Client: What surface does this nanobody cover on the target, an Activator of Hsp90 ATPase 1 family protein from Pseudomonadota?

Target: MDKELDIEISRVIKAPRDIVWQAWRDPANLVQWWAPKPVVTESIKHEFYTGGGFGTLMRMEDGSEFASEGCFLQVVENEKIIFSDALSSGWRPNASPFMTAIITLEDHPEGTAYSAQVLHNSVEARQRHLDMGFFDGWGTVFEQLDSFVQQLKN

Starting nanobody: AVQLQASGGGFVQPGGSLRLSCAASGFTFSNYYMGWFRQAPGKEREFVSYINPGGGRTYYADSVKGRFTISRDNSKNTVYLQMNSLRAEDTATYYCAKMFLGPGLFGGEEPIYWGQGTQVTVSS

This is the structural model for those sequences.
């Protein structure tokens, strides 16, 4: 943890790790929680293995869209996901990397200890991410994940 | 089409106050985070404040904390910036913005729609 470059956020998600993992593994599940409503997510690429592409298209209700493309750097079943926009599918470098995210799943008495450590390449990039509402946006998505996995449990 | 119309700028002496307004149309205003940004001549645009869709959570740049207050009225599709204790360094064009937040922004592009700015000049 580098306090000058990194941001951390965590939540206990009320489901076992294998259920939370399903919410990540299946792109039909991922799109249900990945962005704060009312933004609609499309999965463009979801090669859920080390070196696979991770791409989404976000659509707002006014019709505007933006795409994000990255790469899964590590996928350890039920334990850890690392992804970054520094690379895309097959380790191809991207032009303007913003972040690397390390997602960790650990057992917890109430479900899963689900955490993210988000790495930046400068103090200024980290501050810009905070100014863009990191805690509010990621926190909302974590709450949406928690609600979604309740549906999967049943 | 998304339209954001900022107004309320003007010329004010140091220590004075101004209230900016931003009228929004072309989207469901109550669903989105809204923000204020500013750009002084020769400088990059910088963050000032944002407010969540419901209005209960706010965030401020350190340079304006305690002096500026963001608020919104969802019945009027309007976001406000109350600026108190103004200083010369607050001189800038102020822009309101429709914001998107969350992990989906990992591609480095900012999905922010900017309104037309309103000039604030703080000088004695």
């Amino acid at each position: 943890m580098d306090k000058e470059l990194d941001i951390e956020i965590s939540r206990v998600i009320k489901a076992p790790r294998d259920i939370v993992w399903q919410a990540w593994r299946d792109p039909a599940n991922l799109v249900q929680w990945w962005a704060p409503k009312p933004v609609v997510t499309e999965s463009i690429k979801h090669e859920f293995y080390t070196g696979g592409g991770f791409g989404t298209l976000m659509r707002m209700e006014d019709g505007s869209e933006f795409a994000s493309e990255g790469c899964f750097l590590q996928v350890v079943e039920n334990e850890k996901i690392i992804f970054s926009d520094a690379l895309s599918s097959g380790w191809r470098p991207n032009a303007s990397p913003f972040m690397t995210a390390i997602i960790t799943l650990e057992d917890h008495p109430e479900g899963t200890a689900y955490s993210a450590q988000v790495l930046h390449n400068s103090v200024e990039a980290r501050q810009r991410h905070l100014d863009m509402g990191f805690f509010d946006g990621w926190g909302t998505v974590f709450e949406q994940l928690d609600s979604f996995v309740q549906q999967l449990k049943n | 089409a998304v339209q954001l119309q900022a107004s309320g700028g003007g010329f004010v002496q140091p220590g004075g106050s101004l209230r900016l307004s931003c009228a929004a149309s072309g989207f469901t205003f109550s669903n989105y985070y809204m923000g204020w940004f500013r750009q002084a001549p020769g400088k990059e645009r910088e963050f000032v404040s944002y407010i969540n869709p419901g209005g209960g959570r706010t965030y401020y740049a350190d340079s304006v904390k305690g002096r500026f207050t963001i608020s919104r009225d969802n019945s009027k599709n309007t976001v406000y910036l109350q600026m108190n204790s103004l200083r010369a360094e607050d001189t800038a064009t102020y822009y309101c913005a429709k914001m998107f937040l969350g992990p989906g922004l990992f591609g480095g592009e900012e999905p922010i729609y900017w309104g037309q700015g309103t000039q604030v000049t703080v000088s004695s």

Consultant: A largely hydrophobic patch between strands and helices, including target Met60, Phe66 and Met132. Binder CDR3 covers it, while CDR1 meets target Glu61 and CDR2 meets target Asp136. Numbering is sequential along each chain, not an antibody scheme. Each variant's structure and change in binding are computed, not measured.

Client: In the first round, is Y50N + G107Y favourable for binding?

Consultant: No, it is predicted to be very unfavourable. Binder Tyr50 hydrogen-bonds to target Asp136, and Gly107 grazes target Ser68 and Asp85. The variant cannot be placed reliably, so lost reach at 50 or crowding at 107 is only a guess. The start remains the running best.

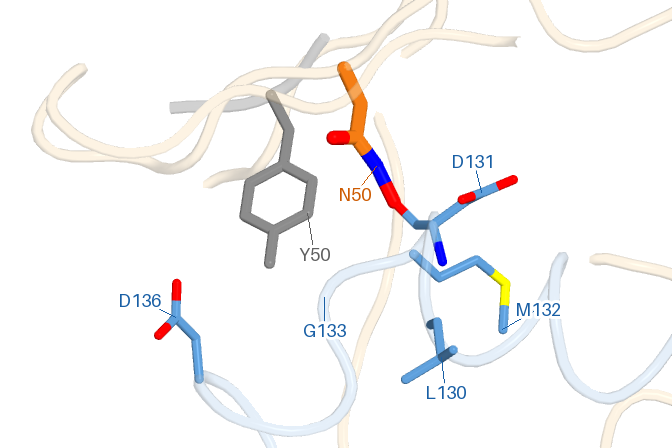
Y50N beside target Gly133 and Asp136, with the old side chain gray, the new one orange and target residues blue. Throughout, dashed lines are the polar contacts of just the one model drawn; a bond that most other predictions lack is treated as absent in the text.

Client: How does F100Y + Y113W fare against the running best?

Consultant: It fares far better in the prediction, and both mutations carry forward. Binder Tyr100 keeps target Val39 and Met60, trading Met58 for Ala35, Pro36 and Phe66. Binder Tyr113 has no lasting contact, whereas the larger Trp113 reaches target Met60, Ser64 and Phe66. Broader hydrophobic coverage may explain the gain, though neither mutation is isolated.

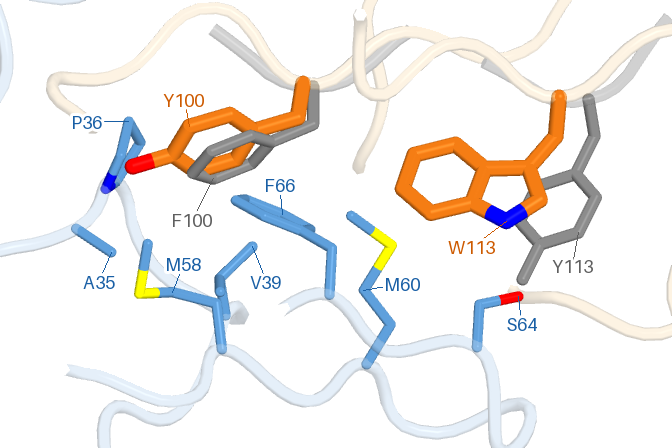
F100Y + Y113W among target Pro36, Val39, Met60, Ser64 and Phe66.

Client: How does Y100F + L105H + P111F + W113A change affinity?

Consultant: It lowers predicted affinity sharply. Binder Ala113 loses the tryptophan's contacts. Binder Leu105 nestles against target Phe83 and Met99, with a backbone hydrogen bond to Ser68, but the more polar His105 meets only target Met132. Either loss could matter.

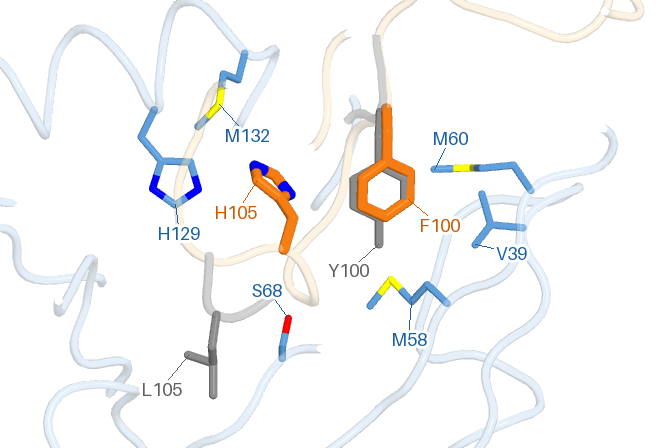
L105H and Y100F near target Met58, Met60 and Met132, with the old binder laid onto the new pose.

Client: Would Y50R + L101Y + G107Y + E110L hurt how the binder sticks?

Consultant: Yes, it's predicted to hurt badly. Binder Arg50 forms a salt bridge with target Asp136, and Tyr101 hydrogen-bonds to target His129 and Trp138. But binder position 110 loses its salt bridge to target Arg128, and 107 its backbone bond to target Asp85. New bonds need not repay lost ones.

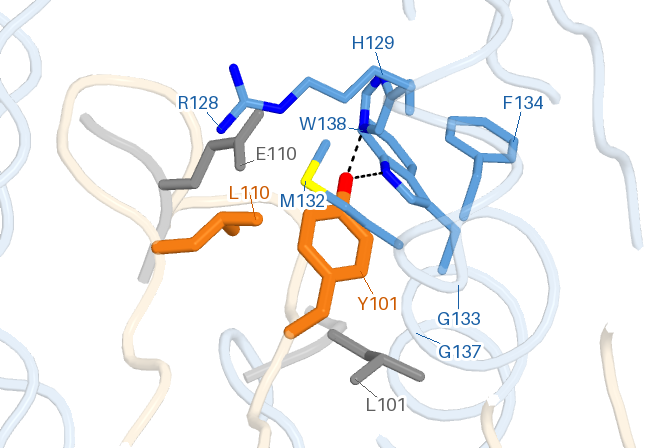
L101Y and E110L near target Arg128, His129, Met132 and Trp138.

Client: Is R57N + G102E + P103F + W113R a favourable change?

Consultant: No, it is computed to be unfavourable. Binder Asn57 loses the salt bridge to target Asp136, and Phe103 abandons proline's seat against target Trp34, Trp138 and Val141, perhaps being too bulky. Binder Arg113 pairs with target Asp62, but the whole nanobody shifts.

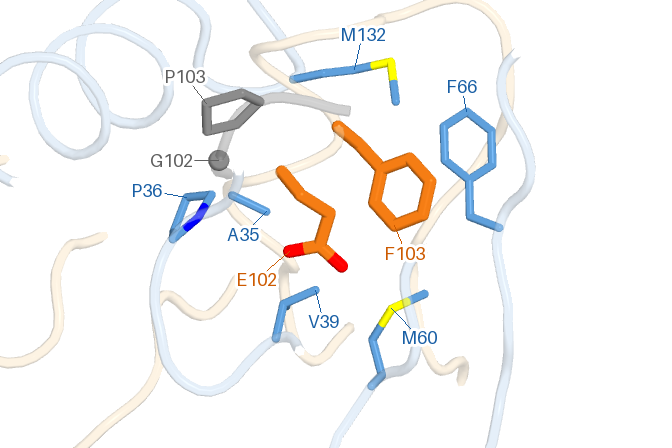
P103F and G102E with target Pro36, Met60 and Phe66, with the old binder laid onto the new pose.

Client: How does Y100P + L101G + E110G + W113Y compare with the running best?

Consultant: It is predicted to fare far worse. The mutations remove binder Tyr100's ring, Leu101's contact with target Met132 and Glu110's bridge to target Arg128. No dependable arrangement emerges, so the cause stays open.

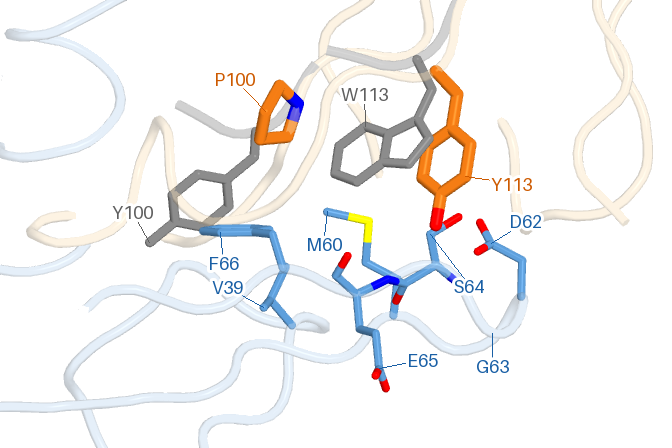
Y100P and W113Y near target Val39, Met60 and Phe66, with the variant laid onto the earlier design's pose.

Client: What does G26K + Y32A + Y100Q + G107A do to affinity?

Consultant: It is expected to lower it greatly. Binder Ala32 loses tyrosine's hydrogen bond to target Glu61, and Gln100 retains only target Val39 and Met60. Binder Ala107 keeps the backbone bond to target Asp85, so the missing rings seem likelier causes.

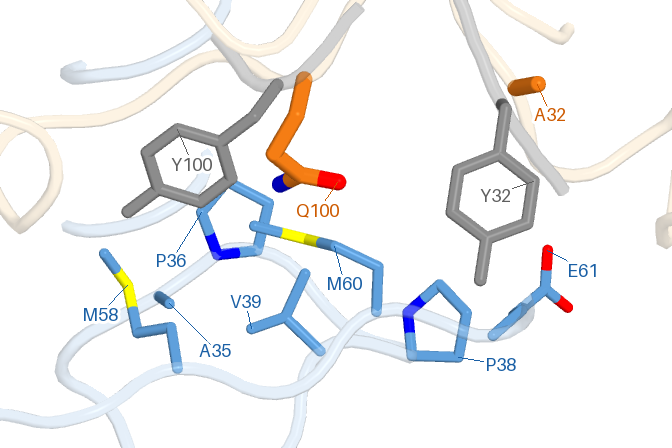
Y100Q and Y32A beside target Pro36, Val39, Met60 and Glu61.

Client: Would G104V + F106T hurt binding?

Consultant: No, the prediction shows no real effect, and the running best stays. Binder Thr106 gives up phenylalanine's contacts with target Phe66, Phe98 and Met132. Meanwhile binder Val104 picks up target Phe66, and Leu105 adds target Phe54, possibly compensating.

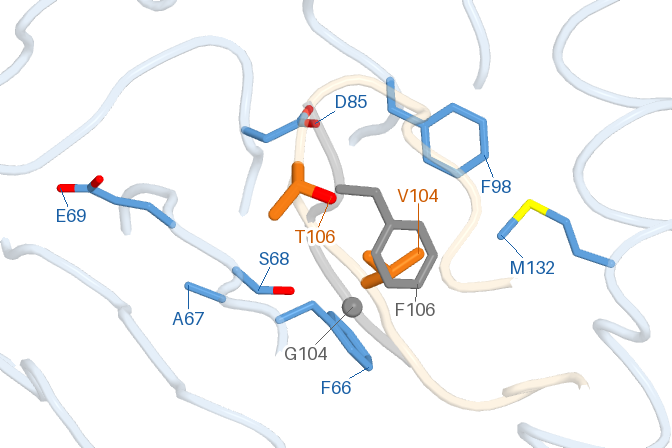
G104V + F106T near target Phe66, Ser68, Phe98 and Met132.

Client: Is G104V + W113Y favourable?

Consultant: No, it is strongly unfavourable as modelled. Neither new residue holds a target contact, and binder Lys98 and Leu105 lose hydrogen bonds to target Ser64 and Ser68, respectively. Since the previous round tolerates Val104, losing tryptophan may matter in this background, though valine's partner mutation differs.

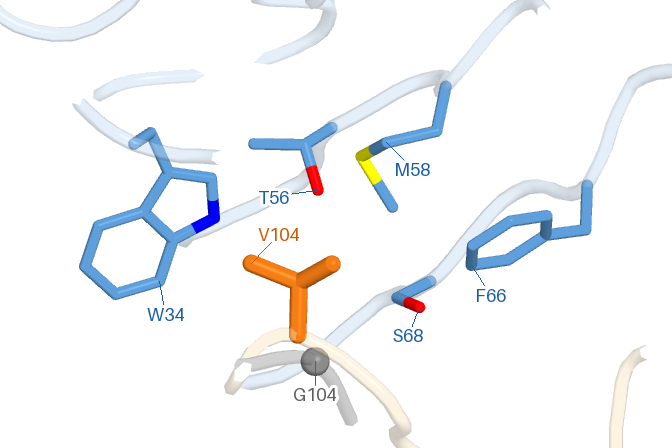
G104V near target Trp34, Met58, Phe66 and Ser68.

Client: How does Y100F + L101F + E110F + W113Y fare?

Consultant: It is predicted to fare better and becomes the running best, with 100 and 113 back to their starting residues. Binder Phe101 keeps target Met132 and Gly133 and adds Asp136. Binder Phe110 exchanges the salt bridge for contact with target Phe98 and His129, still touching Met132. The binder's framework Phe37 and Phe47 also meet that methionine. Aromatic rings suit its polarizable sulfur, so this cluster may outweigh the coverage lost at 113, where tyrosine just hydrogen-bonds to target Ser64.

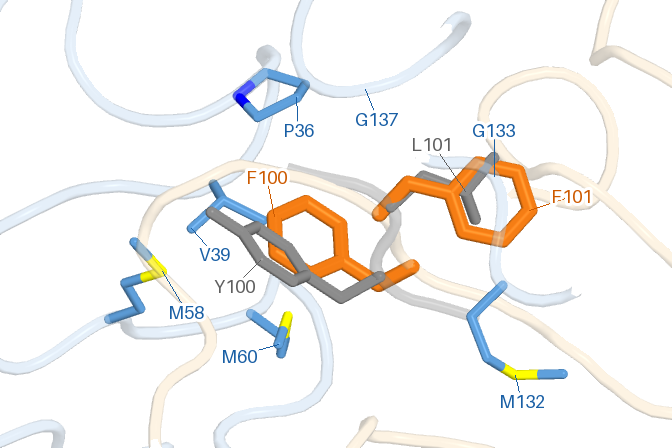
Y100F and L101F against target Val39, Met58, Met60 and Met132.

Client: How does F110E + P111L change affinity?

Consultant: Predicted affinity drops steeply. Binder Glu110 and Leu111 both touch only target Phe66, and binder Phe37 and Phe47 leave target Met132. The aromatic cluster apparently comes apart, although replacing proline could also reshape the loop.

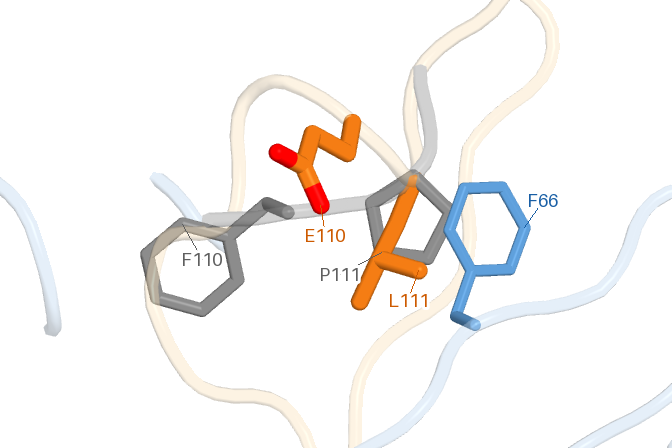
F110E + P111L beside target Phe66, with the old binder laid onto the new pose.

Client: Would F101G + G107Y hurt the binder's grip?

Consultant: Yes, it's predicted to hurt severely. Binder position 101 loses the ring lying on target Met132, while bulk replaces Gly107, whose backbone bonds to target Asp85. The variant's placement is too uncertain to describe new contacts.

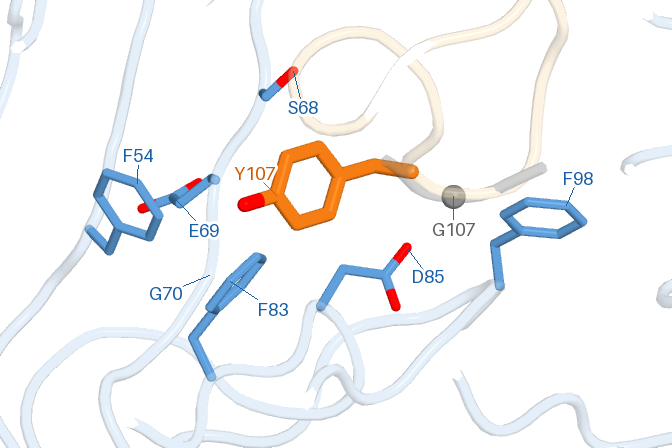
G107Y near target Ser68, Phe83, Asp85 and Phe98.

Client: Is F101I + G108Y a favourable change?

Consultant: No, the prediction is very unfavourable. Binder Ile101 keeps target Met132 and Gly133 but misses Asp136, and Tyr108 settles on target Phe66. Binder Tyr33 loses its bond to target Asp136, and the framework contacts with target Met132 disappear. Either mutation might disturb that side of the interface.

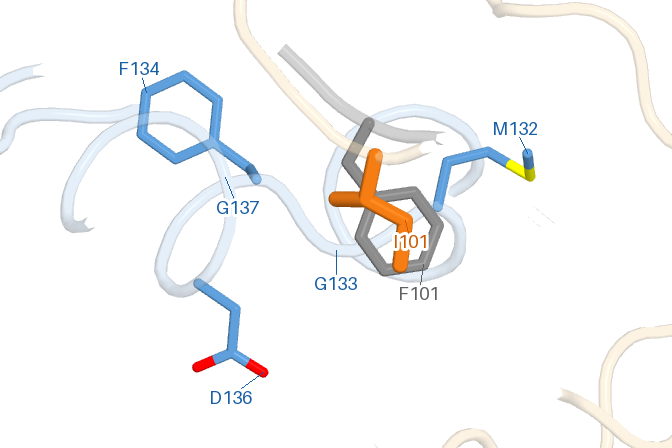
F101I beside target Met132, Gly133 and Asp136.

Client: How does Y59N + P103K + G104H + P111Y fare against the running best?

Consultant: Far worse, by prediction, with no trustworthy bound arrangement. In the running best, binder Tyr59 hydrogen-bonds to target Asp131, Gly104 bonds to target Ser68, and Pro103 rests against the target's Trp34 and Trp138. Charged lysine plausibly suits that hydrophobic spot poorly, but the mutations cannot be separated.

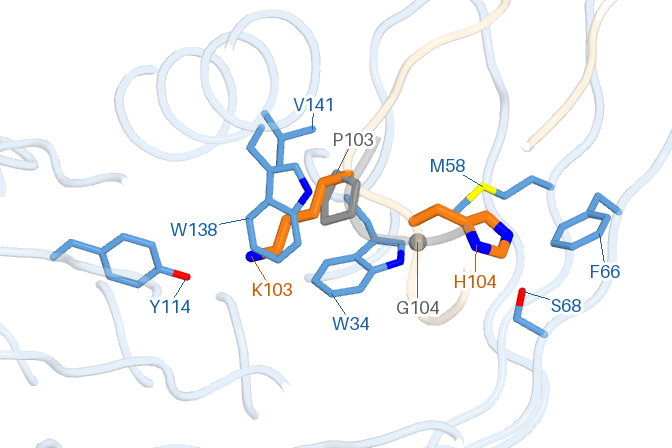
P103K and G104H near target Trp34, Ser68, Trp138 and Val141.

Client: What happens to affinity with L105S + F106Y?

Consultant: It is expected to fall a long way. Binder Ser105 loses leucine's snug contact with target Phe66. Binder Tyr106 keeps phenylalanine's neighbours and hydrogen-bonds to the backbones of target Phe54 and Gly70, but loses its backbone bond to target Ser68. Those new bonds may not repay burying a hydroxyl and removing leucine.

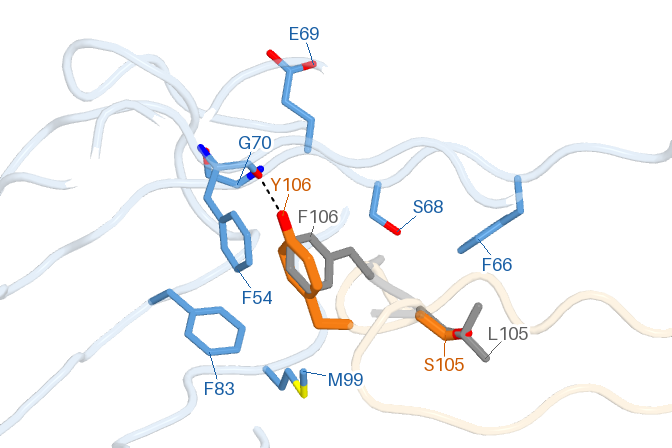
L105S + F106Y among target Phe54, Phe66, Gly70 and Phe83.

Client: Would F106T + F110E hurt binding?

Consultant: Yes, the predicted harm is large. Neither replacement stays in touch with the target. Binder Phe106 here fills a pocket including target Phe54, Phe83 and Met99. When F106T is tolerated in the earlier round, binder Leu105 occupies that region, which may explain the difference.

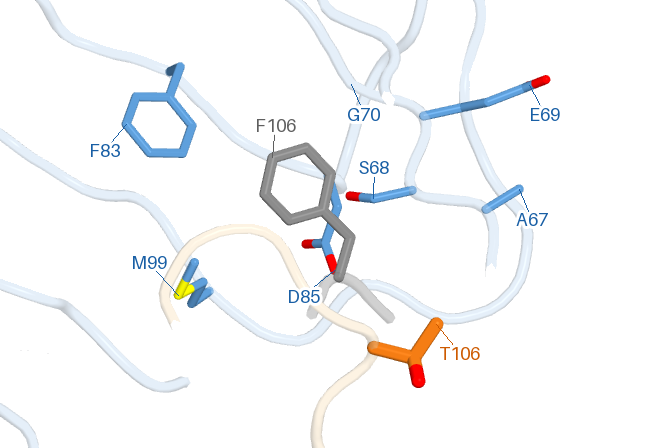
F106T near target Ser68, Phe83, Asp85 and Met99.

Client: Is G104A + F110L favourable?

Consultant: No, it is modelled as highly unfavourable. Binder Ala104 keeps the backbone bond to target Ser68 and adds Trp34 and Met58. Binder Leu110 retains target Met132 but loses Phe98 and His129, and the framework rings disengage from that methionine. Hydrophobicity alone may not suffice at 110, though alanine could contribute.

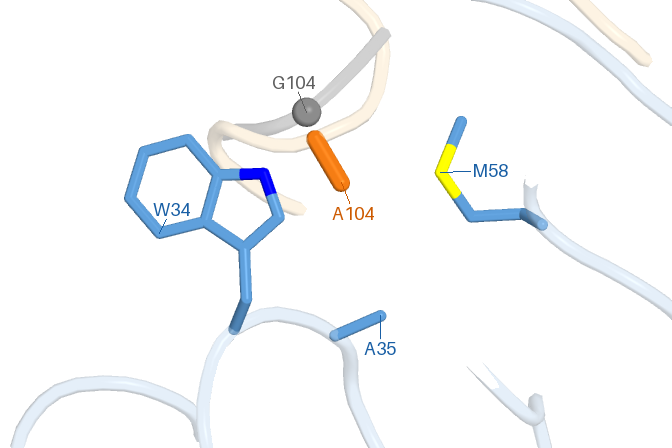
G104A beside target Trp34, Ala35 and Met58.

Client: How does Y32N + Y33N + F101M + G102H fare?

Consultant: It is predicted to fare far worse. The binder's asparagines lose the tyrosines' hydrogen bonds to target Glu61 and Asp136. Binder His102 lodges against target Trp34 and Val141, and the nanobody moves. New salt bridges appear, apparently without replacing the old anchors.

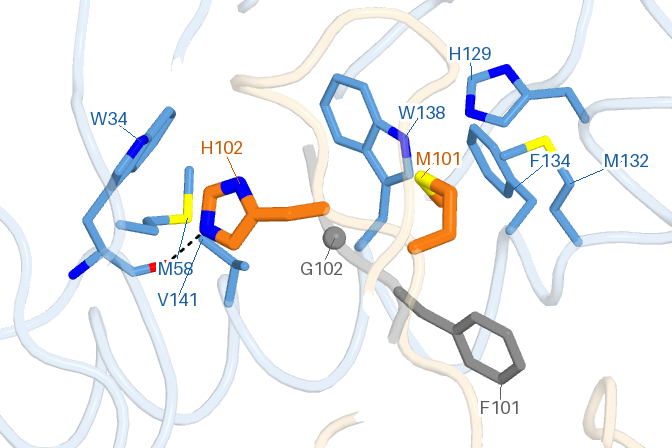
F101M and G102H among target Trp34, His129, Met132 and Val141.

Client: Which design comes out best overall?

Consultant: The one from round ten, predicted to bind far better than the start while differing only by L101F + E110F.

Final nanobody: AVQLQASGGGFVQPGGSLRLSCAASGFTFSNYYMGWFRQAPGKEREFVSYINPGGGRTYYADSVKGRFTISRDNSKNTVYLQMNSLRAEDTATYYCAKMFFGPGLFGGEFPIYWGQGTQVTVSS

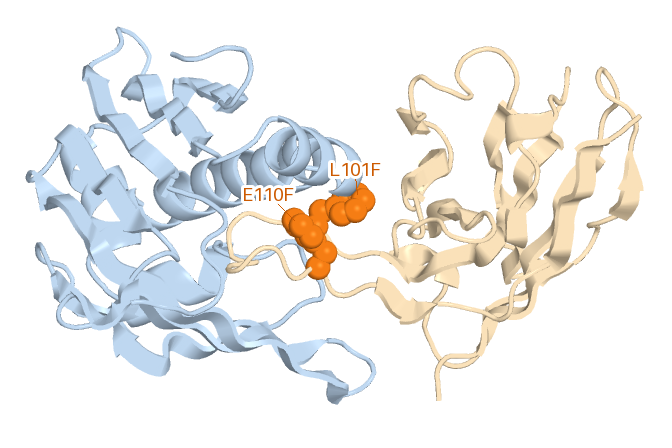
The final complex, target pale blue and binder pale orange, with the L101F + E110F side chains as orange spheres.

Client: So what does this target want from a binder?

Consultant: The predictions favour a hydrophobic CDR3 with polar anchors around it. Binder Phe101 and Phe110 join framework Phe37 and Phe47 around target Met132. An aromatic at binder position 100 covers target Val39 and Met60, compact Pro103 meets target Trp34 and Trp138, and Phe106 fills the pocket by target Phe83, with Leu105 on target Phe66. At binder position 113, tryptophan or tyrosine can serve, depending on the rest of the loop.

The target's acidic rim suits hydrogen-bond donors and positive charges: binder Tyr32 for target Glu61, Lys98 for target Asp62, Tyr59 for target Asp131, and Tyr33, Tyr50 and Arg57 for target Asp136.

The predictions generally disfavour stripping those rings, putting polar residues at binder 105, or replacing the CDR3 glycines with bulky rings. Because every round combines mutations, these preferences for single positions remain inferences.